Tuning a nanobody against a Rhododendron Myb/SANT-like protein

The target, a Myb/SANT-like domain-containing protein from Rhododendron, or possibly one domain of it: MASKIWSEAEESQLLSALTSTIQSPMWNAEQGTFNPSYVNYLQGLMAVEFPDAPIEDFHIKTKITSWKQTCKIIMNLIHAPGFDWDPTRHEVVAKDDVWVAYLQDHPQAKMAKGVQFPQFNDWCLCFVRPNP

The starting nanobody: QVQLVESGGGVVQAGGSLRLSCAASGSGIIILQSAWYRQAPGNVRRLVAAIRSPGTSVNYEDSVRGRFTISRDNAENTVSLQMNSLKPEDTAIYYCNVKYIDMSEFQIEDSWGQGTQVTVSS

Modelled complex:
């Protein structure tokens, strides 16, 4: 099955829908997870907003999984020695030798070097477990 | 840890206005969202308005939409709630809330103000 190409408008709407429901009964605050039926609910909202763009449940699951993976990569980076978060630039910052050493053991983190993530705060709200 | 100081509550006549303010202090944190909640007697605490960081995304309870405005001053690290056209049913204790990540933690933290009373008389 061919992967979907998401427009900026589609991504913004999905993330907005996801963040607006954290305060709803679909969000399980204790476990930091959404209700199992939530993807179908999101698909319904997206169909209203983009009636000419067929967005299926599996497109939404794949996008959310990708956001979760990226969020986890950034969280691991900013908690590692020598790394920091620039909240103005929305970017992971570290000296080049710190990056070289970290990437030897975590090659997937290369996707975050030199990249700005303006959605990171919203990803944290959706995917990072609340302190009990 | 984030500390919150609320101000601006009081007694006002129906149709009047109040402005609530909440000053946040703390270092080594990433603020994700600032919000105002309210709790009327005998009820649970409920969201009134929220503003996410970064950006300008706002969310309002339906009953206050068009009457209340949440705003953030990043220079003063302050979130405000401008409350216009106040009604007796807006009477409640209003609480400031901030959701954040402490850079030493892998979890989202909540910080709450002590509450400020808003009383709207008819």
């Amino acid at each position: 099955m061919a992967s979907k190409i998401w427009s900026e408008a589609e991504e913004s709407q999905l993330l907005s829908a996801l963040t607006s429901t954290i305060q709803s009964p679909m969000w399980n605050a204790e476990q930091g997870t959404f209700n199992p039926s939530y993807v179908n609910y999101l698909q319904g909202l997206m169909a209203v907003e983009f009636p000419d763009a067929p967005i299926e449940d599996f497109h939404i699951k794949t996008k959310i999984t990708s956001w979760k993976q990226t969020c986890k990569i950034i969280m691991n980076l900013i908690h590692a020695p020598g790394f920091d978060w620039d909240p103005t630039r929305h970017e992971v910052v570290a000296k080049d030798d710190v990056w070289v050493a970290y990437l030897q053991d975590h090659p997937q983190a290369k996707m975050a070097k030199g990249v700005q993530f303006p959605q990171f705060n919203d990803w944290c709200l959706c995917f990072v477990r609340p302190n009990p | 840890q984030v500390q919150l100081v609320e101000s601006g509550g009081g007694v006002v006549q129906a149709g009047g206005s109040l402005r609530l303010s909440c000053a946040a202090s703390g270092s080594g944190i990433i603020i994700l969202q600032s919000a105002w909640y309210r709790q009327a007697p005998g009820n649970v605490r409920r969201l009134v308005a929220a503003i996410r960081s970064p950006g300008t995304s706002v969310n309002y309870e339906d009953s206050v939409r068009g009457r209340f405005t949440i705003s953030r001053d990043n220079a003063e690290n302050t979130v405000s709630l401008q409350m216009n056209s106040l009604k007796p049913e807006d009477t409640a204790i209003y609480y400031c809330n901030v959701k954040y990540i402490d850079m030493s933690e892998f979890q989202i933290e909540d910080s709450w103000g002590q509450g400020t009373q808003v009383t709207v008389s008819s």

Residues are numbered sequentially along each chain, not by an antibody scheme. Nothing here is measured: structures and outcomes alike come from computer prediction.

The site includes the target's helical residues Met75 to His79 and Phe120 to Leu125, a strand carrying Asp84 and Trp85, and a loop from Val128 to Asn131. The nanobody's first two binding loops, CDR1 and CDR2, gather around the target's Asn121, while CDR3 reaches from His79 to Asn131. Each step mutates the working design, the best nanobody so far, and is judged against it.

What is the predicted effect of leucine in place of Pro54 in CDR2 and tyrosine in place of Ser104 in CDR3? Decline. Leucine keeps proline's contacts with the target's His90 and Asn121, and tyrosine, like serine, only grazes His79. The binder's Ser53 trades its backbone hydrogen bond to Asn121 for a side-chain one, but these small shifts offer no clear explanation.

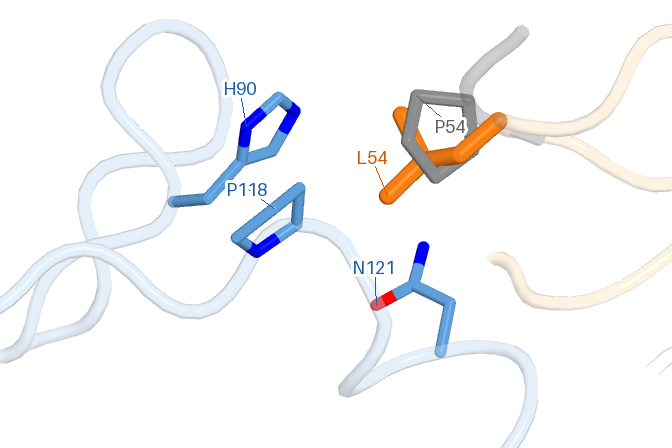
Leucine in place of Pro54 beside the target's His90 and Asn121, with the old side chain gray, the new one orange and target residues blue. These views use one predicted model apiece and draw its polar contacts as dashes; the text follows the consensus of the predictions, so the two can differ.

Does leucine in place of Arg52, with threonine in place of Gln107, impair predicted binding? Yes, severely, and no reliable complex emerges. In the working design, Arg52 in CDR2 forms a salt bridge with the target's Asp122, and Gln107 in CDR3 rests on Asn131. Leucine has no charge to offer aspartate, a plausible cause, though threonine may contribute.

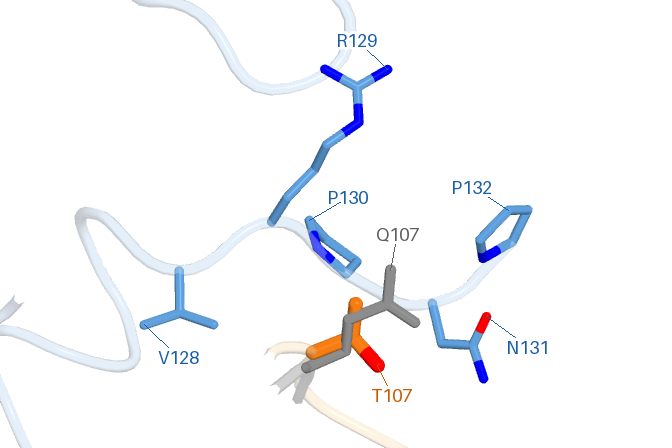
Threonine in place of Gln107, with the target's Val128 to Pro132.

Where do tyrosine in place of Ile30, lysine in place of Ser53 and tyrosine in place of Asp102 land the design? Far below the working design, with no dependable predicted placement. Originally, Ile30 lies against the target's Trp85, Ser53 bonds to Asn121 through its backbone, and Asp102 skims His79. All three replacements are bigger, so crowding is possible.

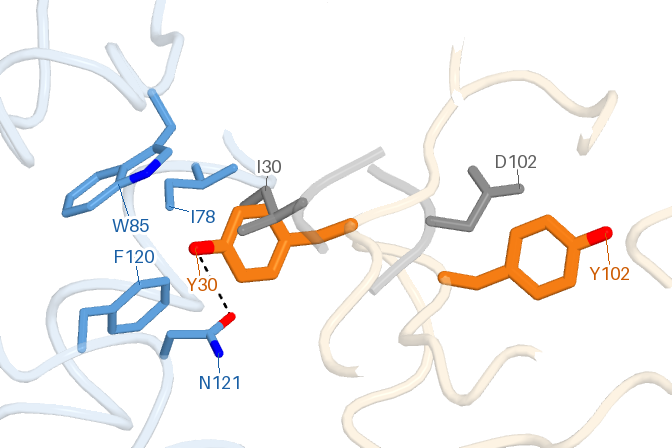
Tyrosines in place of Ile30 and Asp102, with the target's Ile78, Trp85, Phe120 and Asn121.

Is it favourable to put isoleucine in place of Leu32, alanine in place of Pro54 and asparagine in place of Asp102? No, the prediction is unfavourable. Isoleucine keeps CDR1's contacts with the target's Asn121, Cys124 and Leu125, and asparagine gains a backbone hydrogen bond to His79. But alanine hardly reaches His90, the binder's Ser53 loses its bond to Asn121, and Ile108 shifts from Leu125 to Cys124. Those losses may outweigh the gains.

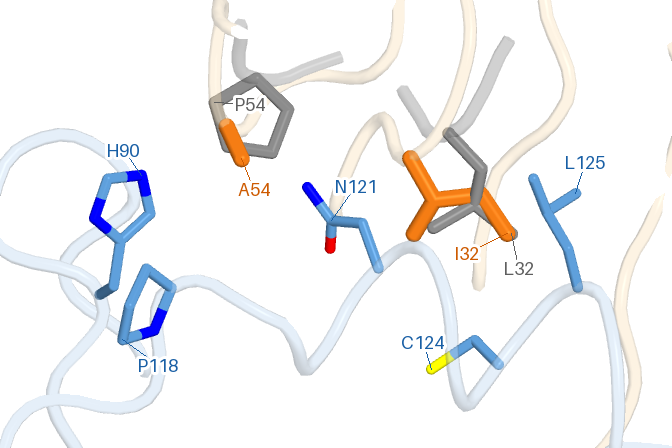
Isoleucine in place of Leu32 and alanine in place of Pro54, with the target's His90, Asn121, Cys124 and Leu125.

True or false: threonine in place of Ile30, phenylalanine in place of Leu32 and glutamine in place of Ser53 strengthen binding. False; predicted binding is much weaker, and the nanobody's position becomes uncertain. Threonine brings a polar group to where isoleucine met the target's Trp85, while the other two add bulk near Asn121. Any of them could be responsible.

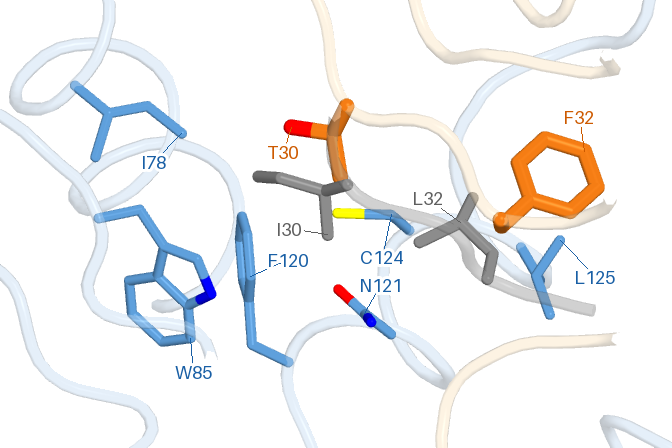
Phenylalanine in place of Leu32 and threonine in place of Ile30, with the target's Trp85, Asn121, Cys124 and Leu125.

Stronger or weaker, with threonine in place of Leu32 and tyrosine in place of Ser104? Much weaker in the prediction, which settles on no convincing arrangement. The same tyrosine accompanied a milder decline in the first step, so suspicion falls on threonine. It is shorter and more polar than leucine, probably a poor match for the target's Cys124 and Leu125.

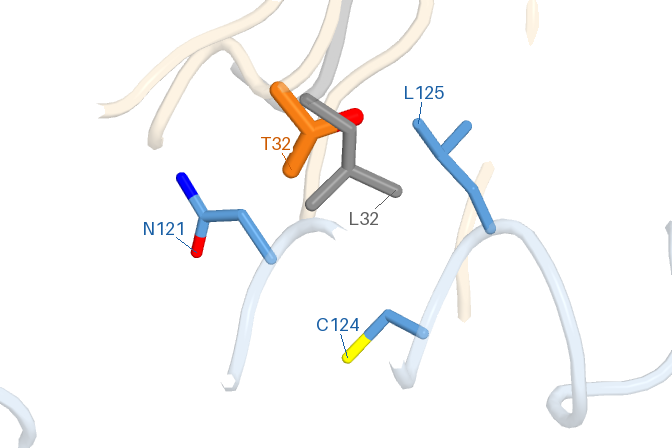
Threonine in place of Leu32, laid onto the earlier design's pose beside the target's Asn121, Cys124 and Leu125.

What sums up valine in place of Leu32, leucine in place of Arg52 and leucine in place of Ile108? A steep predicted decline, without a trustworthy structure. All three original residues touch the target's Leu125, and Arg52 also pairs with Asp122. Disturbing that cluster from three sides may be too much, even with hydrophobic replacements.

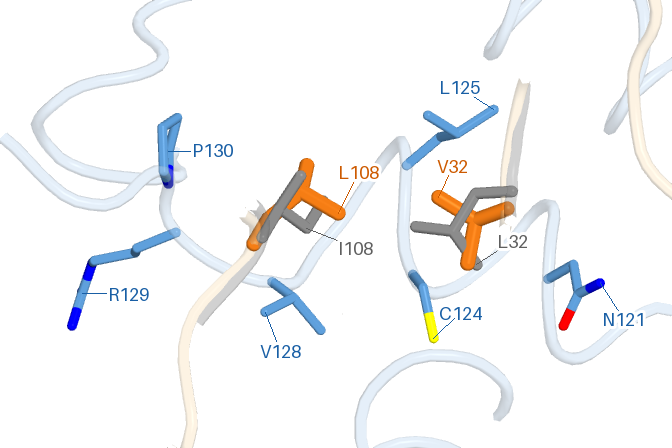
Leucine in place of Ile108 and valine in place of Leu32, with the target's Cys124, Leu125 and Val128.

Do threonine in place of Leu32, glutamine in place of Ser53 and tyrosine in place of Pro54 harm binding? Yes, badly, according to a prediction that cannot place the nanobody securely. Each original residue contacts the target's Asn121. Lost hydrophobic packing in CDR1 and extra bulk in CDR2 are both candidate causes.

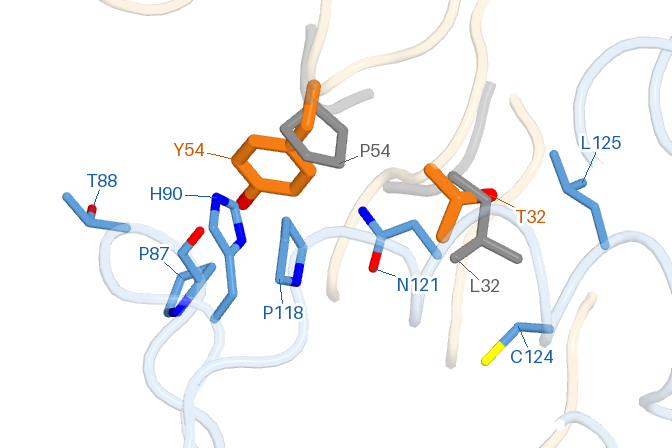
Tyrosine in place of Pro54 and threonine in place of Leu32, laid onto the earlier design's pose near the target's His90, Asn121 and Leu125.

How does valine in place of Leu32, with tyrosine in place of Asp102, compare with the working design? It is predicted to fall far below. Valine still meets the target's Asn121 and Leu125 but misses Cys124, suggesting that leucine's extra carbon supplies useful reach. Tyrosine loses aspartate's faint contact with His79, and the binder's Met103 comes off Ile78, so the damage may be shared.

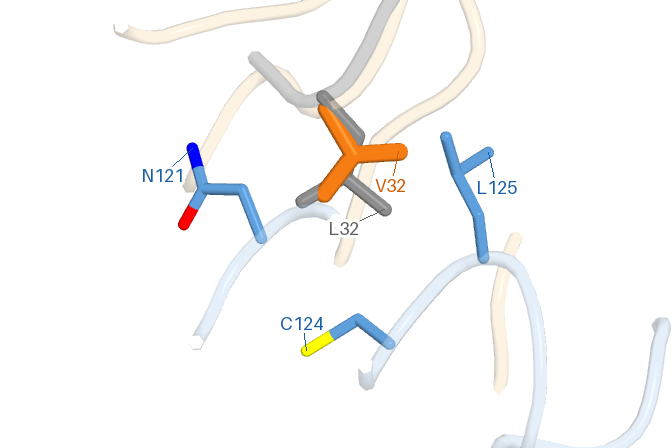
Valine in place of Leu32, with the target's Asn121, Cys124 and Leu125.

Would CDR3 benefit from isoleucine in place of Glu105, serine in place of Gln107 and leucine in place of Glu109? No, the predicted effect is unfavourable. Serine and leucine still lie against the target's Asn131, but leucine's side chain cannot hydrogen-bond to it as glutamate did. Position 105 also loses its backbone bond to His79. Giving up two polar links probably costs more than the added hydrophobicity returns.

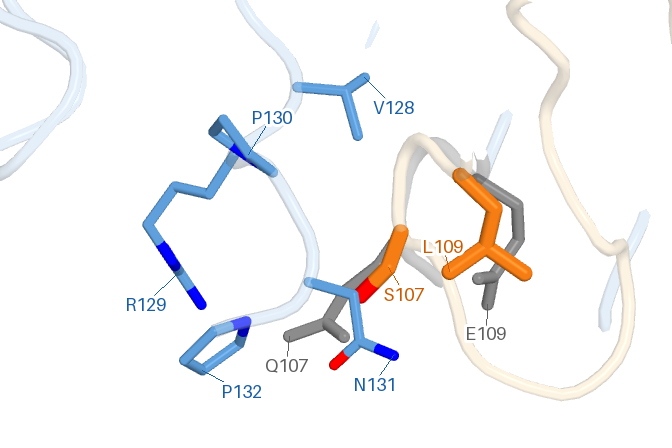
Serine in place of Gln107 and leucine in place of Glu109, with the target's Val128 to Pro132.

True or false: valine in place of Ile30, arginine in place of Lys99 and phenylalanine in place of Ile101 tighten binding. False; the prediction is far worse and gives no credible binding geometry. The original residues sit on the target's Trp85, on Leu125, and on Met75 and Cys124, respectively. The mutations keep each position's general chemistry, which hints that size and shape matter here.

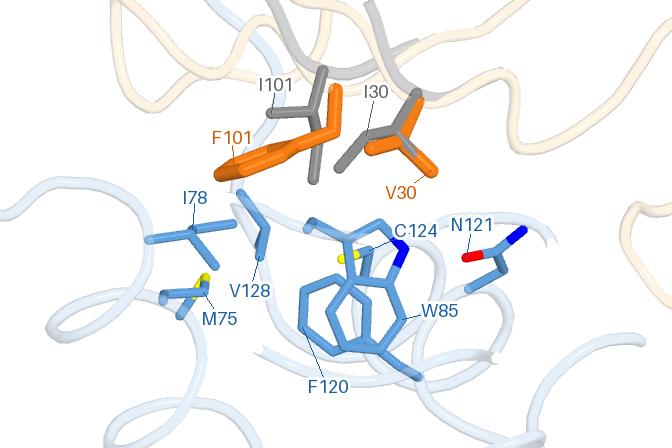
Phenylalanine in place of Ile101 and valine in place of Ile30, with the target's Met75, Trp85 and Cys124.

Is binding stronger or weaker with proline in place of Ser53 and phenylalanine in place of Met103? Weaker, as modelled. Proline, which has no backbone NH, loses serine's hydrogen bond to the target's Asn121, and the binder's neighbouring Pro54 lifts off that residue too. Phenylalanine keeps methionine's backbone bond to His79 but not its packing against Ile78.

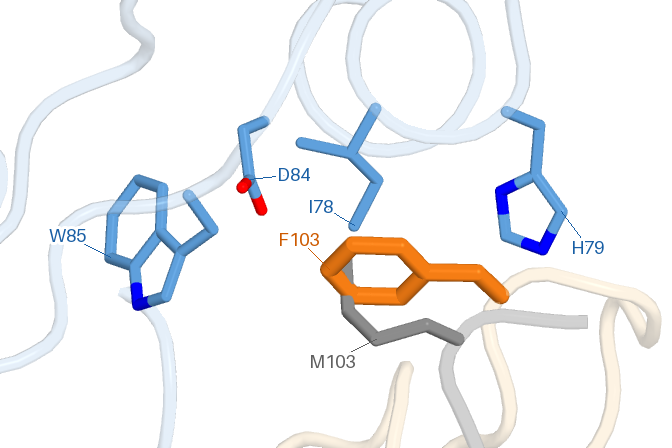
Phenylalanine in place of Met103, with the target's Ile78, His79, Asp84 and Trp85.

What is predicted for threonine in place of Met103 and glutamate in place of Asp110? Improvement. Threonine only brushes the target's Ile78 and His79, and the backbone bond to His79 passes to the binder's Asp102. Position 110 has no lasting target contact either way. The contacts do not explain the gain, but both mutations enter the working design.

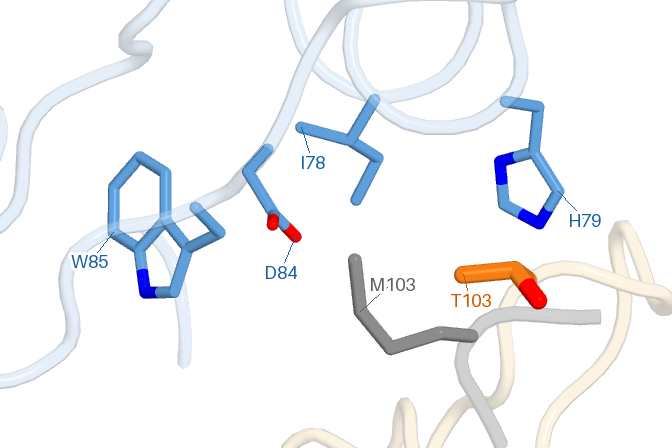
Threonine in place of Met103, with the target's Ile78, His79, Asp84 and Trp85.

Do glycine in place of Pro54, serine in place of Gly55 and glutamine in place of Phe106 impair binding? No, predicted binding is about the same. Glutamine keeps phenylalanine's contact with the target's His79 and adds Met75. Glycine leaves His90, position 55 stays clear of the target, and the binder's Ile31 and Ser53 lose their backbone bonds to Asn121. Gains and losses may cancel, and none of these mutations is kept.

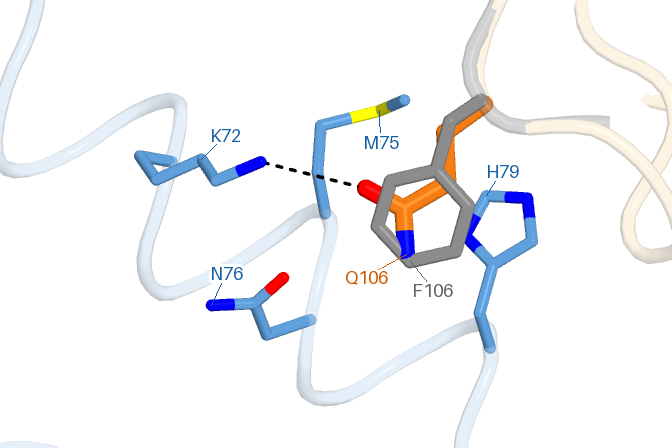
Glutamine in place of Phe106, with the target's Lys72, Met75, Asn76 and His79.

Where do leucine in place of Arg52 and leucine in place of Ile108 leave predicted binding? Far below that of the working design. The salt bridge to the target's Asp122 disappears, and Leu52 makes only glancing contact there and with Leu125. Leu108 keeps its backbone bonds to Arg129 and Asn131 but packs against Pro130 instead of Leu125 and Val128. CDR3 also loses two backbone bonds to His79.

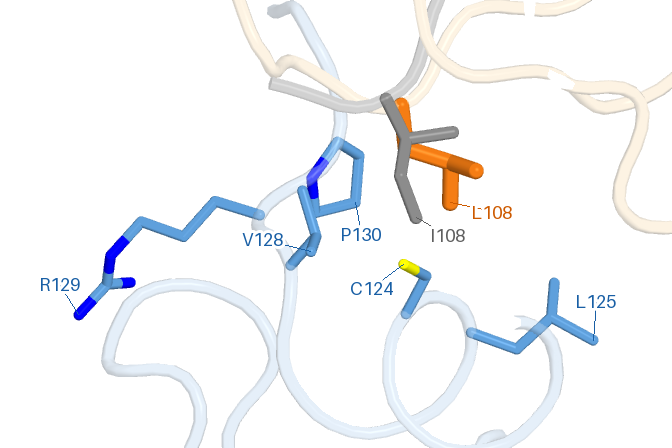
Leucine in place of Ile108, with the target's Leu125, Val128, Arg129 and Pro130.

Are aspartate in place of Ser104, glutamine in place of Phe106 and leucine in place of Ile108 a favourable combination? Yes, the prediction favours them, and all three are kept. Aspartate makes a backbone bond to the target's His79 as the binder's Asp102 and Glu105 lose theirs. Glutamine's amide does what phenylalanine cannot, hydrogen-bonding to Asn76 and the backbone of Met75. Leucine leaves Leu125 but retains Val128 and its backbone pairing. The credit cannot be divided, but leucine is evidently tolerable at 108, which points to Arg52 as the main loss in the previous step.

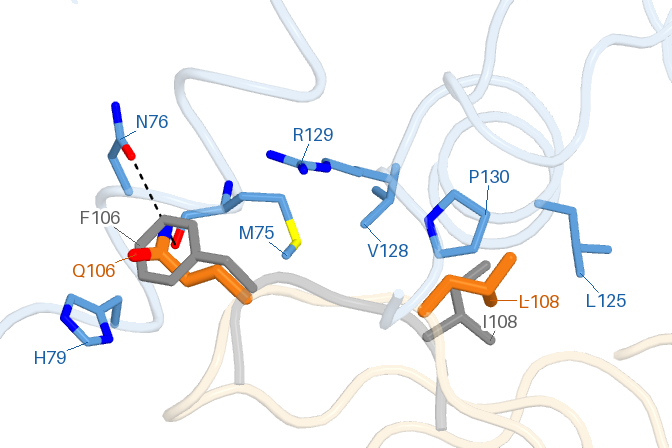
Leucine in place of Ile108 and glutamine in place of Phe106, with the target's Met75, Asn76, His79 and Val128.

True or false: arginine in place of Gly28, glycine in place of Pro54 and isoleucine in place of Thr103 strengthen binding. True; predicted binding improves, and all three are carried forward. Where Gly28 in CDR1 made no steady contact, arginine forms a salt bridge with the target's Asp84 and a hydrogen bond to Ile78's backbone. Isoleucine preserves threonine's contacts with Ile78 and His79, while Gly54 lets go of His90 and Asn121, and the binder's Gln106 loses its bond to Met75. Arginine's new reach is the likeliest benefit, though it is not tested alone.

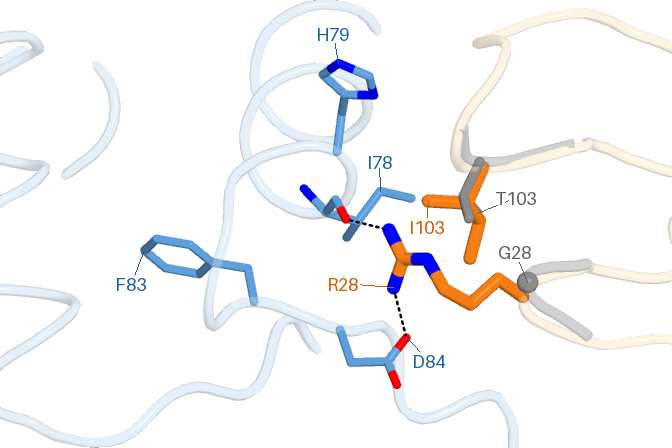
Isoleucine in place of Thr103 and arginine in place of Gly28, with the target's Ile78, His79 and Asp84.

Stronger or weaker, with proline in place of Ile31, isoleucine in place of Ser57 and aspartate in place of Glu109? Neither; the prediction is about equal, so the working design stands. Position 31 still only skims the target's Asn121, and position 57 stays off the interface. Aspartate keeps glutamate's packing and hydrogen bond with Asn131, so the shorter acid seems sufficient.

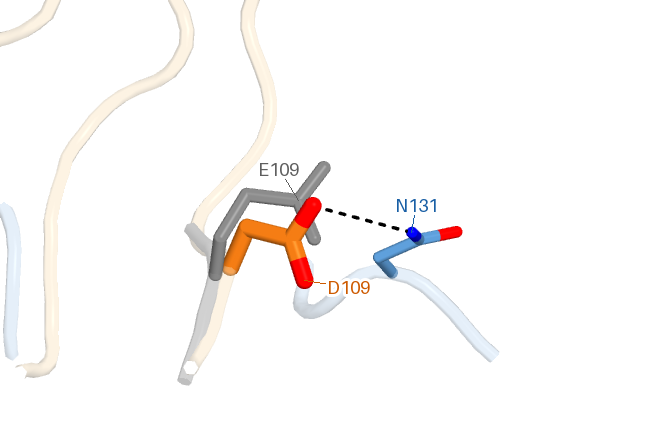
Aspartate in place of Glu109, with the target's Asn131.

The best design overall carries Arg28, Gly54, Ile103, Asp104, Gln106, Leu108 and Glu110. It is predicted to bind far better than the starting nanobody, with a confidently modelled interface.

Its sequence: QVQLVESGGGVVQAGGSLRLSCAASGSRIIILQSAWYRQAPGNVRRLVAAIRSGGTSVNYEDSVRGRFTISRDNAENTVSLQMNSLKPEDTAIYYCNVKYIDIDEQQLEESWGQGTQVTVSS

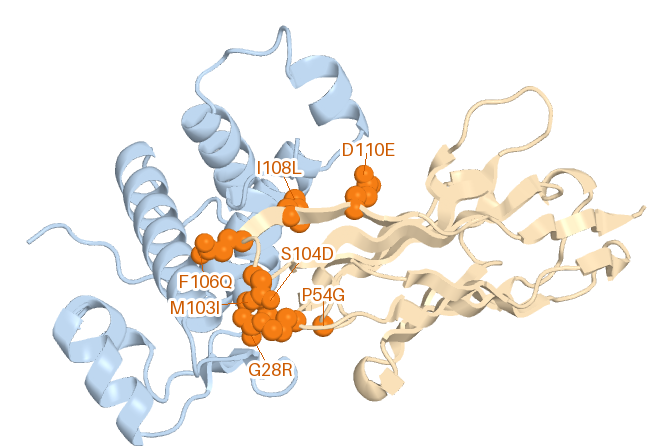
The whole final complex, with the target pale blue, the binder pale orange and side chains that differ from the start as orange spheres.

So what does this target want? The predictions favour a hydrophobic centre edged with polar contacts, though every mutation is tested in company. At the centre, the binder's Leu32 covers the target's Asn121, Cys124 and Leu125, supported by Lys99 on Leu125, Ile101 on Met75, Cys124 and Val128, and Ile30 on Trp85. At the edges, they favour arginines at binder positions 52 and 28, facing the target's Asp122 and Asp84, and a small serine at 53 bonding to Asn121.

Along CDR3, the favoured pattern is isoleucine at 103 against the target's Ile78, backbone bonds from 103 and 104 to His79, and glutamine at 106 reaching Asn76. Position 108 takes leucine or isoleucine, its backbone paired with the target's Arg129 and Asn131, and 109 suits either acid for a hydrogen bond to Asn131.

The predictions argue against replacing the binder's Leu32, removing the charge at 52, or putting longer residues or proline at 53. Every variant that introduces an aromatic ring also fares worse, so well-placed aliphatic and polar side chains look more promising here than added bulk.